# A nanobody against a Microgenomates transcriptional repressor

A tyrosine on one of the target's helices is the landmark of this site, with its aromatic ring and hydroxyl available to both nonpolar and polar partners. The target is a transcriptional repressor from the Microgenomates group, possibly just one domain of it, and the binder is a nanobody. All structures and changes in binding described here are computational predictions, unconfirmed by measurement.

Target sequence: MNLDLTLSSLRDKGYKITNVRKEVVGIFSKADKPLSAGEVHNILQTSGLSVNKTTVYRELVFLLKAGCLIEVNLKPKEISYESKDLMHHHHLVCETCGKVDNVTNCLAKELEEDVLKKKGFKISRHSLEFYGTCADCSKKA

Starting nanobody: QVQLQESGGGLVQAGGSLRLSCAASGSSSLFGSMGWYRQAPGKQREFVAISRLVTTRYAGSVKGRFTISRDNAKNTVYLQMNSLEPEDTAVYYCNVTDFGDEYWGQGTQVTVSA

The two are predicted to dock like this:
Amino acid sequence: MNLDLTLSSLRDKGYKITNVRKEVVGIFSKADKPLSAGEVHNILQTSGLSVNKTTVYRELVFLLKAGCLIEVNLKPKEISYESKDLMHHHHLVCETCGKVDNVTNCLAKELEEDVLKKKGFKISRHSLEFYGTCADCSKKA
Amino acid sequence: QVQLQESGGGLVQAGGSLRLSCAASGSSSLFGSMGWYRQAPGKQREFVAISRLVTTRYAGSVKGRFTISRDNAKNTVYLQMNSLEPEDTAVYYCNVTDFGDEYWGQGTQVTVSA
């Protein structure tokens, strides 16, 4: 997600770009992993923007509906959000410490192409996350 | 601090319909997810449906028969249950998450007679 291109696209579609909206787009433009609503809120507070929970959710809903973000379910009972541009990055979740890392070699593109070729089915989305033990936690065993 | 009030349960014959409601109070904020779980006698609580901010998800056993919806202005989630079967008999629990905190309703009994 490029900050300036995203903001320009939203303006071209007639959306108002408030300071909060600009900052939330900025947060996701720099993020390399999914963020929860609470993490977004904490980053905004640290940057000097005092916003309530409803405002954070409202901006997330806006960006989700605008096609800029996707919802990602990495942990039980906690929804995270990431740039749509990162949707082919698969997450590695350590079940011991909760660390989240990424794998960028996505075999799902090959499967999607194969399914389209062989079945005529156009896959619009998928979800694939891996759970296990990170290198640091494995060394402690 | 979030309080959940479920309603709409009851007794219905197989093939019938019920609509469950769960109103959340104690906050004016949107919720990251609102959903439904159920627990039959002698079984573990199981997932039924969830409404995230923009997506929904269903357990395989209810897909096509149940529809979840939410009214964010009222902080209320609904579960429309159609084509009910005796196997749907359970206590249905509302579940809401808000910034990592999880809240549960008291449950509402749904009984589907053969």
């Amino acid at each position: 997600m490029n900050l300036d291109l995203t903001l320009s696209s939203l303006r071209d579609k007639g959306y108002k770009i408030t300071n909060v909206r600009k900052e939330v787009v900025g947060i996701f433009s720099k993020a390399d992993k999914p963020l929860s609503a609470g993490e977004v809120h904490n980053i905004l507070q640290t940057s000097g923007l005092s916003v309530n929970k409803t405002t954070v959710y409202r901006e997330l809903v806006f960006l989700l509906k605008a096609g800029c973000l996707i919802e990602v379910n990495l942990k039980p009972k906690e929804i995270s959000y990431e740039s749509k541009d990162l949707m082919h990055h698969h997450h590695l979740v350590c079940e011991t410490c909760g660390k989240v890392d990424n794998v960028t070699n996505c075999l799902a593109k090959e499967l999607e192409e194969d399914v389209l070729k062989k079945k005529g089915f156009k896959i619009s989305r998928h979800s694939l996350e891996f759970y296990g033990t990170c290198a640091d936690c494995s060394k402690k065993a | 601090q979030v309080q959940l009030q479920e309603s709409g349960g009851g007794l219905v014959q197989a093939g019938g319909s019920l609509r469950l409601s769960c109103a959340a109070s104690g906050s004016s904020s949107l919720f990251g997810s609102m959903g439904w779980y159920r627990q039959a006698p002698g079984k573990q609580r199981e997932f039924v449906a969830i409404s995230r901010l923009v997506t929904t998800r269903y357990a395989g056993s209810v897909k096509g028969r149940f529809t979840i919806s939410r009214d964010n202005a009222k902080n209320t989630v609904y579960l429309q249950m159609n084509s009910l079967e005796p196997e749907d008999t359970a206590v249905y629990y509302c579940n809401v998450t808000d910034f990592g905190d999880e809240y549960w309703g008291q449950g509402t009994q749904v009984t589907v007679s053969a």

Residues are numbered sequentially along each chain, not by an antibody scheme. Every mutation is in the binder, and each step is compared with the parent sequence, meaning the best design up to that point.

## CDR1 and CDR3 along the tyrosine's helix

Q: Step 1 makes p.Phe31Ser in CDR1. What is the effect?

A: It is predicted to impair binding. Binder Phe31 only grazes target Tyr57, yet with serine the complex cannot be modelled reliably. So faint a contact does not explain the loss; the ring may instead support the loop's shape.

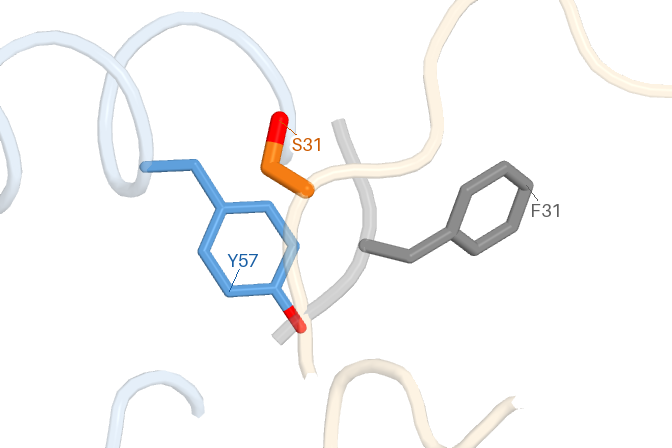
Close-up of p.Phe31Ser on the parent's pose near target Tyr57, with the old side chain gray, the new one orange and target residues blue. Here and below, any dashes link polar atoms that lie close in one sampled model; the text counts only contacts that most of the models share.

Q: How does p.Phe99Gln, in CDR3, fare in step 2?

A: The variant is a poorer predicted binder. Binder Phe99 nestles among target Ala37, Gly38, His41, Lys53, Val56 and Tyr57, and its backbone hydrogen-bonds to that tyrosine. Glutamine yields no dependable pose, probably because a flexible polar side chain cannot replace a broad nonpolar ring.

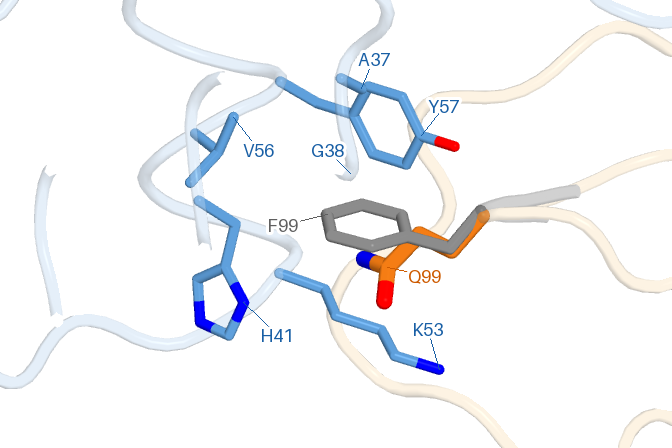
The p.Phe99Gln variant on the parent's pose, with target Ala37, Gly38, His41, Lys53, Val56 and Tyr57.

Q: What follows from p.Phe31Pro in step 3?

A: The calculation disfavors it. The phenylalanine's light touch on target Tyr57 gives way to an uncertain placement of the binder. Proline restricts the backbone, but since serine also does worse, the missing ring is the simpler inference.

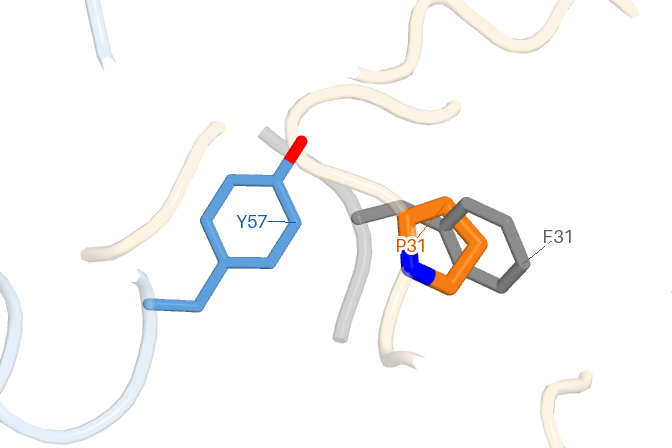
Close-up of p.Phe31Pro beside target Tyr57.

Q: Step 4 introduces p.Phe31Asn. How does it compare?

A: It is computed to be strongly unfavorable, and no trustworthy pose emerges. Asparagine's polar amide may be a poor substitute for whatever nonpolar support the ring provides, although the marginal contact with target Tyr57 cannot account for so large a drop.

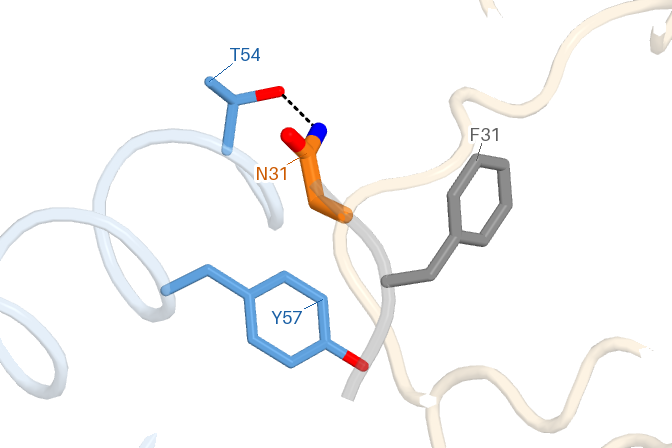
Close-up of p.Phe31Asn with target Thr54 and Tyr57.

Q: What does p.Ser29Ala do to CDR1 in step 5?

A: Predicted binding is essentially unchanged, and the parent sequence stays. Serine and alanine both just brush target Thr54, so the hydroxyl appears dispensable.

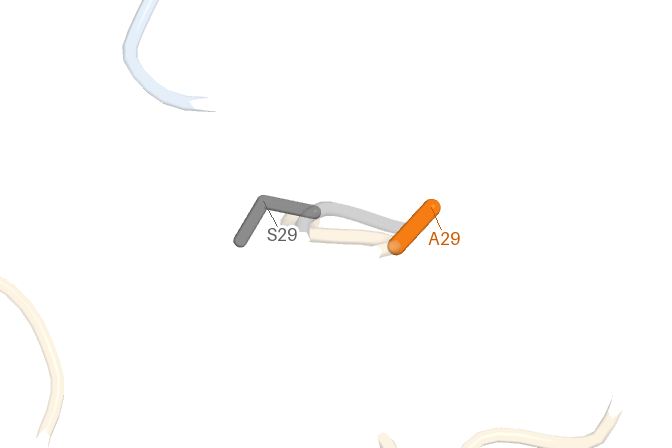
Close-up of p.Ser29Ala, with the old binder laid onto the new pose and no target residue near enough to draw.

## Around target Tyr57

Q: Step 6 exchanges isomers in CDR2 with p.Leu53Ile. What happens?

A: The modelled interface deteriorates sharply. Binder Leu53 rests against target Tyr57, Val61, Leu64 and Tyr81, while its backbone hydrogen-bonds to target Glu71. The isoleucine variant has no reliable pose. Branching closer to the backbone may spoil the fit to this hydrophobic patch, even with size unchanged.

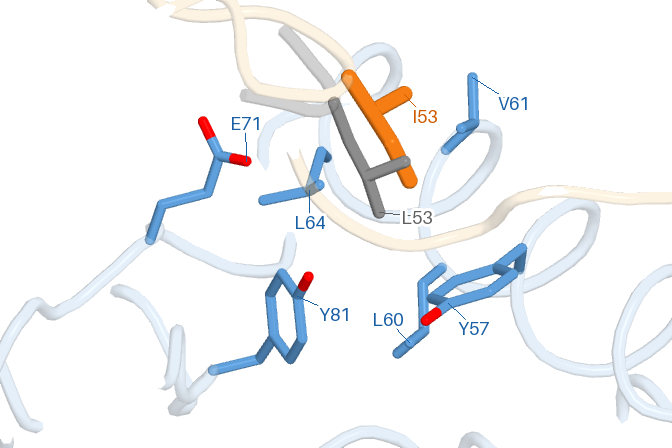
The p.Leu53Ile variant on the parent's pose, with target Tyr57, Leu60, Val61, Leu64, Glu71 and Tyr81.

Q: What comes of p.Phe31Tyr in step 7?

A: This is a much poorer predicted binder, and its placement is uncertain. Tyrosine keeps the ring that skims target Tyr57, so aromaticity alone is insufficient. Taken together, the substitutions here suggest a snug, nonpolar setting that suits phenylalanine specifically, though the target contacts do not show why.

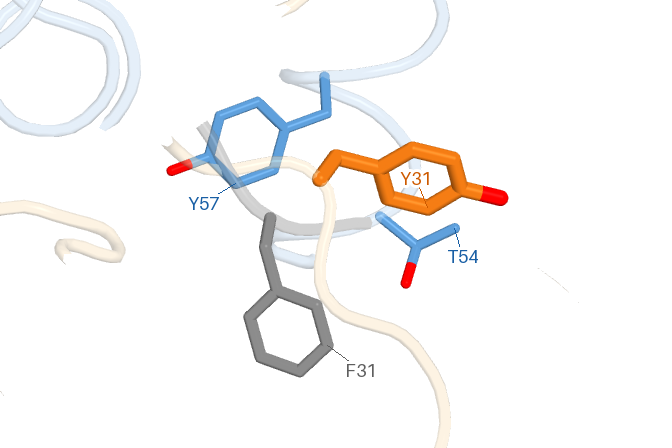
Close-up of p.Phe31Tyr with target Thr54 and Tyr57.

Q: Step 8 makes p.Phe99Leu in CDR3. What is the result?

A: It is predicted to impair binding severely. The phenylalanine's seat between target Ala37, His41, Val56, Tyr57 and their neighbors has no credible counterpart with leucine. Since polar glutamine and nonpolar leucine both lose ground, the pocket probably needs the ring's size and flatness.

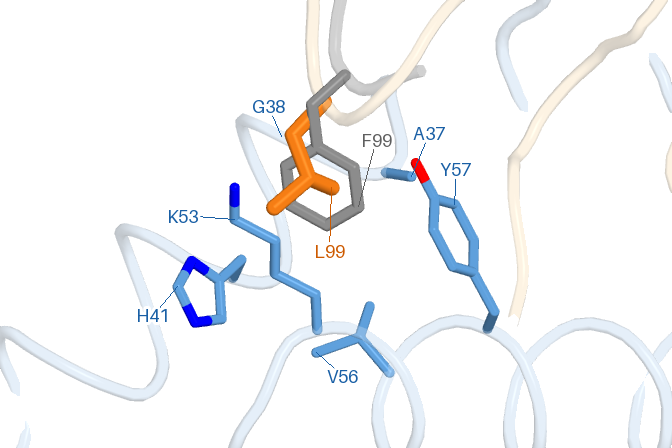
Close-up of p.Phe99Leu among target Ala37, Gly38, His41, Lys53, Val56 and Tyr57.

Q: How is p.Gly32Leu, in CDR1, judged in step 9?

A: It is heavily disfavored by the calculation. Binder Gly32 hydrogen-bonds to target Tyr57 through its backbone, whereas the leucine variant cannot be positioned with confidence. A bulky side chain may obstruct this close approach, or the loop may need glycine's flexibility.

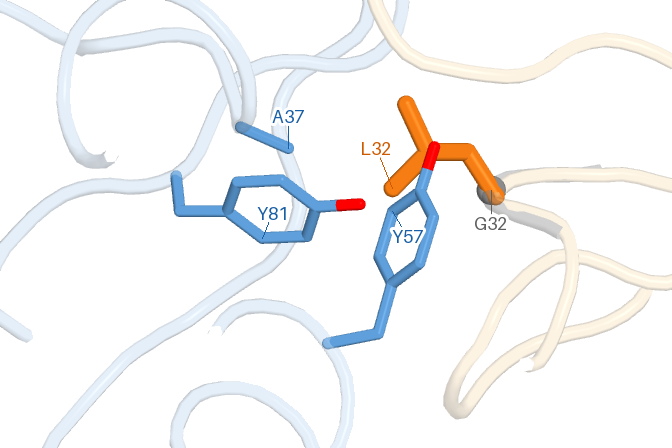
The p.Gly32Leu variant on the parent's pose, with target Ala37, Tyr57 and Tyr81.

## CDR2 beside target Glu71

Q: What does p.Arg52Asn change in step 10?

A: The calculation finds little difference, so the parent sequence is retained. Binder Arg52 lies against target Glu71, Asn73 and Ile79; asparagine keeps Glu71 and Ile79 but loses Asn73. The arginine forms no modelled salt bridge with the glutamate, which may be why its charge is not missed.

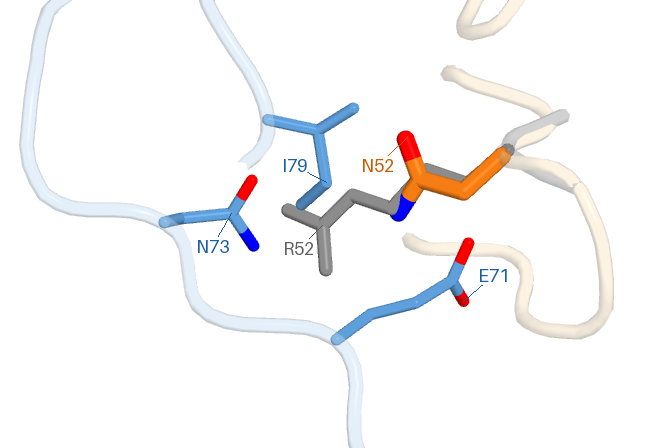
Close-up of p.Arg52Asn with target Glu71, Asn73 and Ile79.

Q: And p.Thr55Ser, in step 11?

A: It is computed to be roughly neutral and is not carried forward. Binder Thr55 hydrogen-bonds to target Glu71 through both backbone and side chain. Serine loses the backbone bond but keeps the other, suggesting that the hydroxyl matters more than threonine's methyl group.

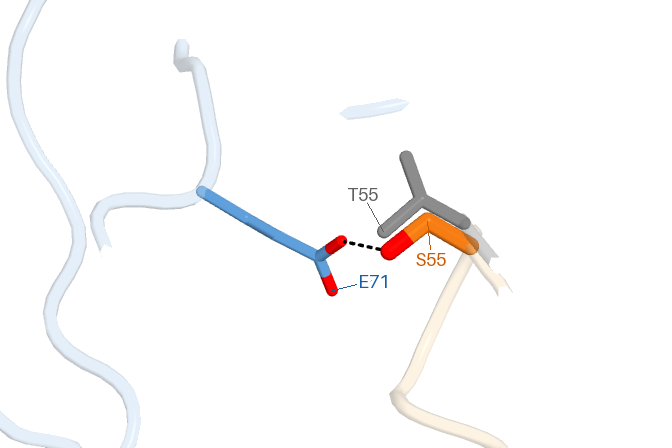
Close-up of p.Thr55Ser beside target Glu71.

## The helix face from target Lys53 to Arg58

Q: Step 12 makes p.Ser28Ala in CDR1. What is the outcome?

A: The variant is a poorer predicted binder. Binder Ser28 makes only glancing contact with target Thr54, yet alanine leaves the pose in doubt. The contacts offer no explanation; perhaps the hydroxyl helps organize the loop.

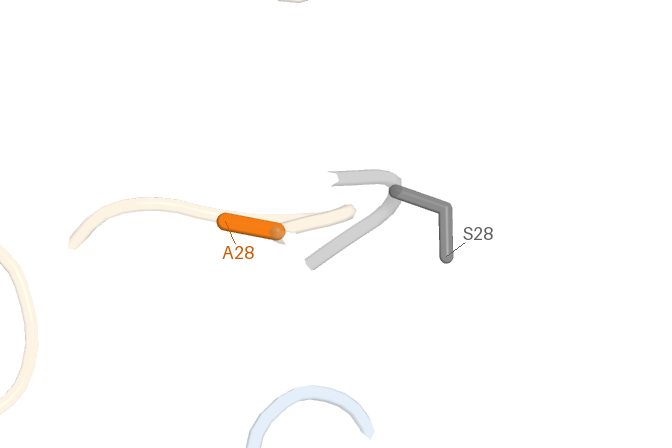
The p.Ser28Ala variant on the parent's pose, with no target residue near enough to draw.

Q: How does p.Ser28Thr fare in step 13?

A: It is computed to be very unfavorable, with no dependable model of the complex. Threonine keeps a hydroxyl, so that group alone is not enough. With serine so lightly engaged by target Thr54, the added branch may be disturbing the loop itself.

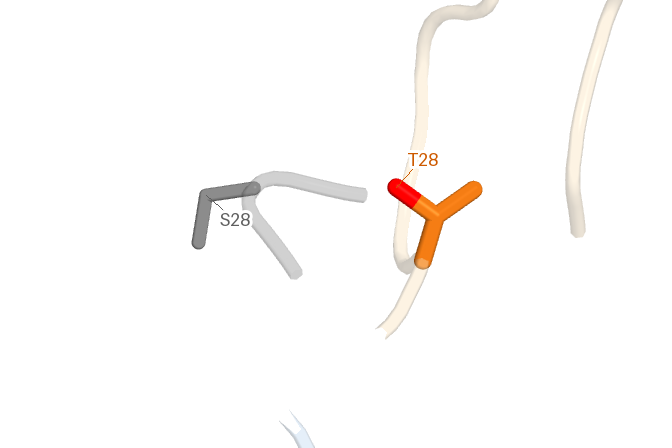
The p.Ser28Thr variant on the parent's pose, with no target residue within drawing range.

Q: What does p.Ser28Leu bring in step 14?

A: The modelled interface deteriorates badly, and an unreliable pose replaces serine's faint contact with target Thr54. Alanine lacks the hydroxyl, threonine adds bulk, and leucine has both differences. A plausible reading is that this position needs to be both small and polar.

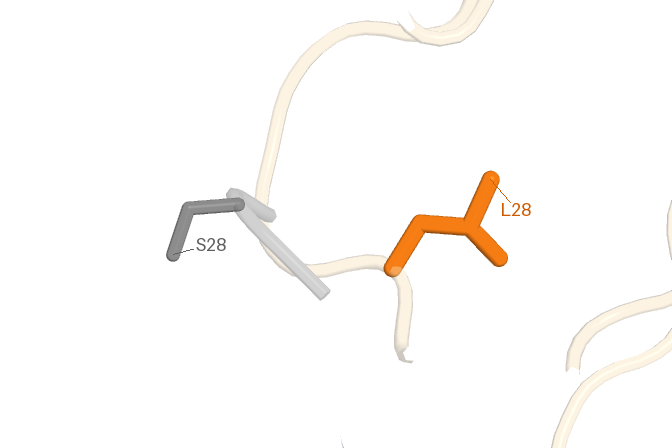
The p.Ser28Leu variant on the parent's pose, with no target residue close enough to show.

Q: Step 15 makes p.Asp98Phe in CDR3. What is the effect?

A: It is predicted to improve binding and joins the parent sequence. Binder Asp98 forms a salt bridge with target Lys53 and a hydrogen bond with target Tyr57. Phenylalanine gives up both and lies against the same residues. Covering the lysine's hydrocarbon stem and the tyrosine's ring may be worth more than polar bonds that must compete with water.

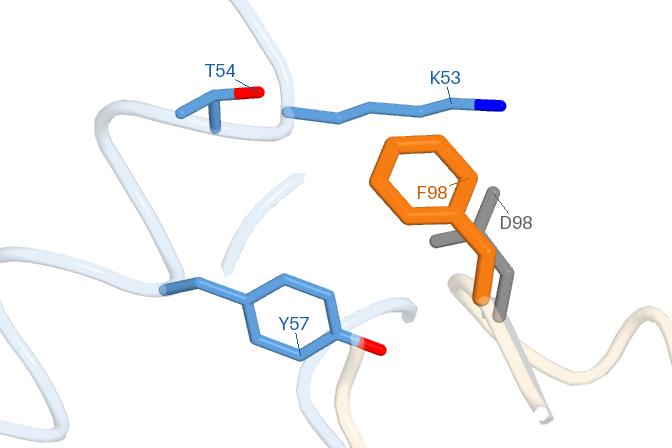
Close-up of p.Asp98Phe with target Lys53, Thr54 and Tyr57.

Q: What follows from p.Ser29Asp, in CDR1, in step 16?

A: Predicted binding stays about level, and the mutation is not kept. Binder Ser29 now grazes target Thr54 and Arg58, while aspartate forms a salt bridge with Arg58. The cost of shedding water may offset that attraction. As alanine is also neutral, this looks like a tolerant, peripheral position.

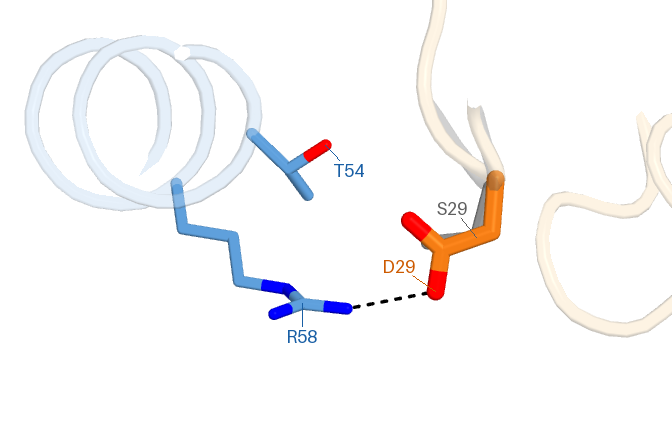
Close-up of p.Ser29Asp with target Thr54 and Arg58.

Q: Step 17 exchanges isomers in CDR1 with p.Leu30Ile. What happens?

A: The modelled interface improves, and the parent sequence gains this mutation. Binder Leu30 leans on target Tyr57 and Arg58; isoleucine keeps Tyr57 and trades Arg58 for Thr54. Its shape may follow this helix face more closely. The same exchange is strongly disfavored at binder position 53, so its value depends on the surroundings.

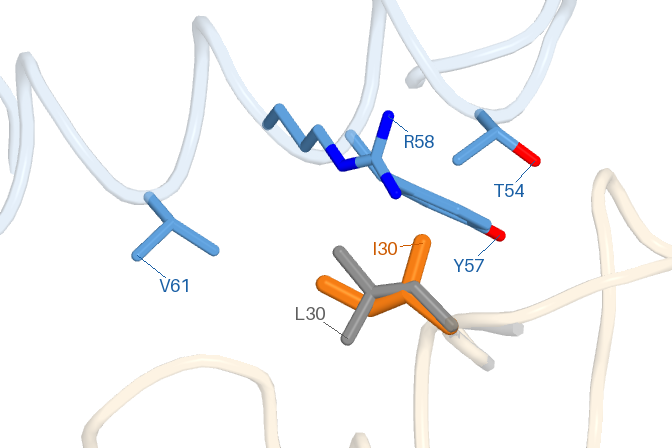
Close-up of p.Leu30Ile with target Thr54, Tyr57, Arg58 and Val61.

## CDR2 near target Ile79

Q: How does p.Arg52Ala compare in step 18?

A: It is a much better predicted binder and is carried forward. Arginine sits against target Glu71, Asn73 and Ile79, whereas alanine only skims Glu71, Leu74 and Ile79. New contacts appear elsewhere: binder Tyr37, in the framework, meets target Pro76, and binder Ile50 meets target Lys75 and Pro76. Removing bulk probably lets this target loop settle against the nanobody. Asparagine may still be too large or polar to allow that, though it is tested in an earlier parent sequence.

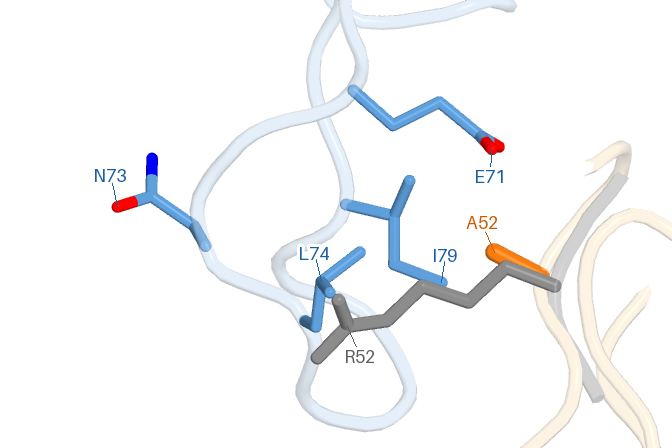
Close-up of p.Arg52Ala with target Glu71, Asn73, Leu74 and Ile79.

## The whole interface

The best design overall carries p.Leu30Ile+p.Arg52Ala+p.Asp98Phe. It is a far better predicted binder than the starting nanobody, and its interface is modelled with confidence.

Final nanobody: QVQLQESGGGLVQAGGSLRLSCAASGSSSIFGSMGWYRQAPGKQREFVAISALVTTRYAGSVKGRFTISRDNAKNTVYLQMNSLEPEDTAVYYCNVTFFGDEYWGQGTQVTVSA

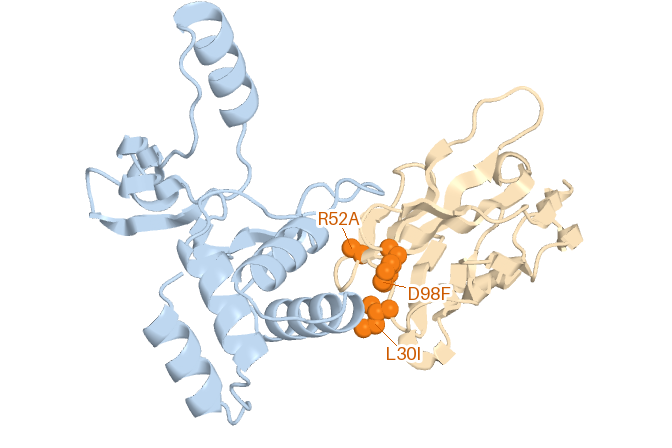
The final complex, with the target pale blue, the binder pale orange and the side chains that differ from the start as orange spheres.

## What this target wants from a binder

The predictions favor surrounding target Tyr57 with well-fitted nonpolar side chains: isoleucine at binder position 30, leucine at 53 and phenylalanine at 98 and 99. Binder Leu53 also covers target Leu60, Val61, Leu64 and Tyr81, while binder Phe99 fills the pocket by target Ala37, His41 and Val56. The backbones of binder Gly32 and Phe99 add hydrogen bonds to the tyrosine.

At target Glu71, the modelled complex uses backbone hydrogen bonds from binder positions 53 to 55 and a hydroxyl at 55, where threonine and serine perform similarly. Alanine is favored at binder position 52, apparently making room for the target's Leu74 to Pro76 loop. In the final model that loop meets binder Tyr37, Ile50, Arg57 and Thr97, none of which is tested by mutation.

The calculations argue against replacing binder Ser28 or Phe31, despite their slight contact with the target. They also disfavor bulk at binder position 32, isoleucine at 53 and loss of the ring at 99. A salt bridge brings no predicted gain at binder position 29 and is outdone by an aromatic ring at 98, so close nonpolar fit appears to count for more here than charge pairing.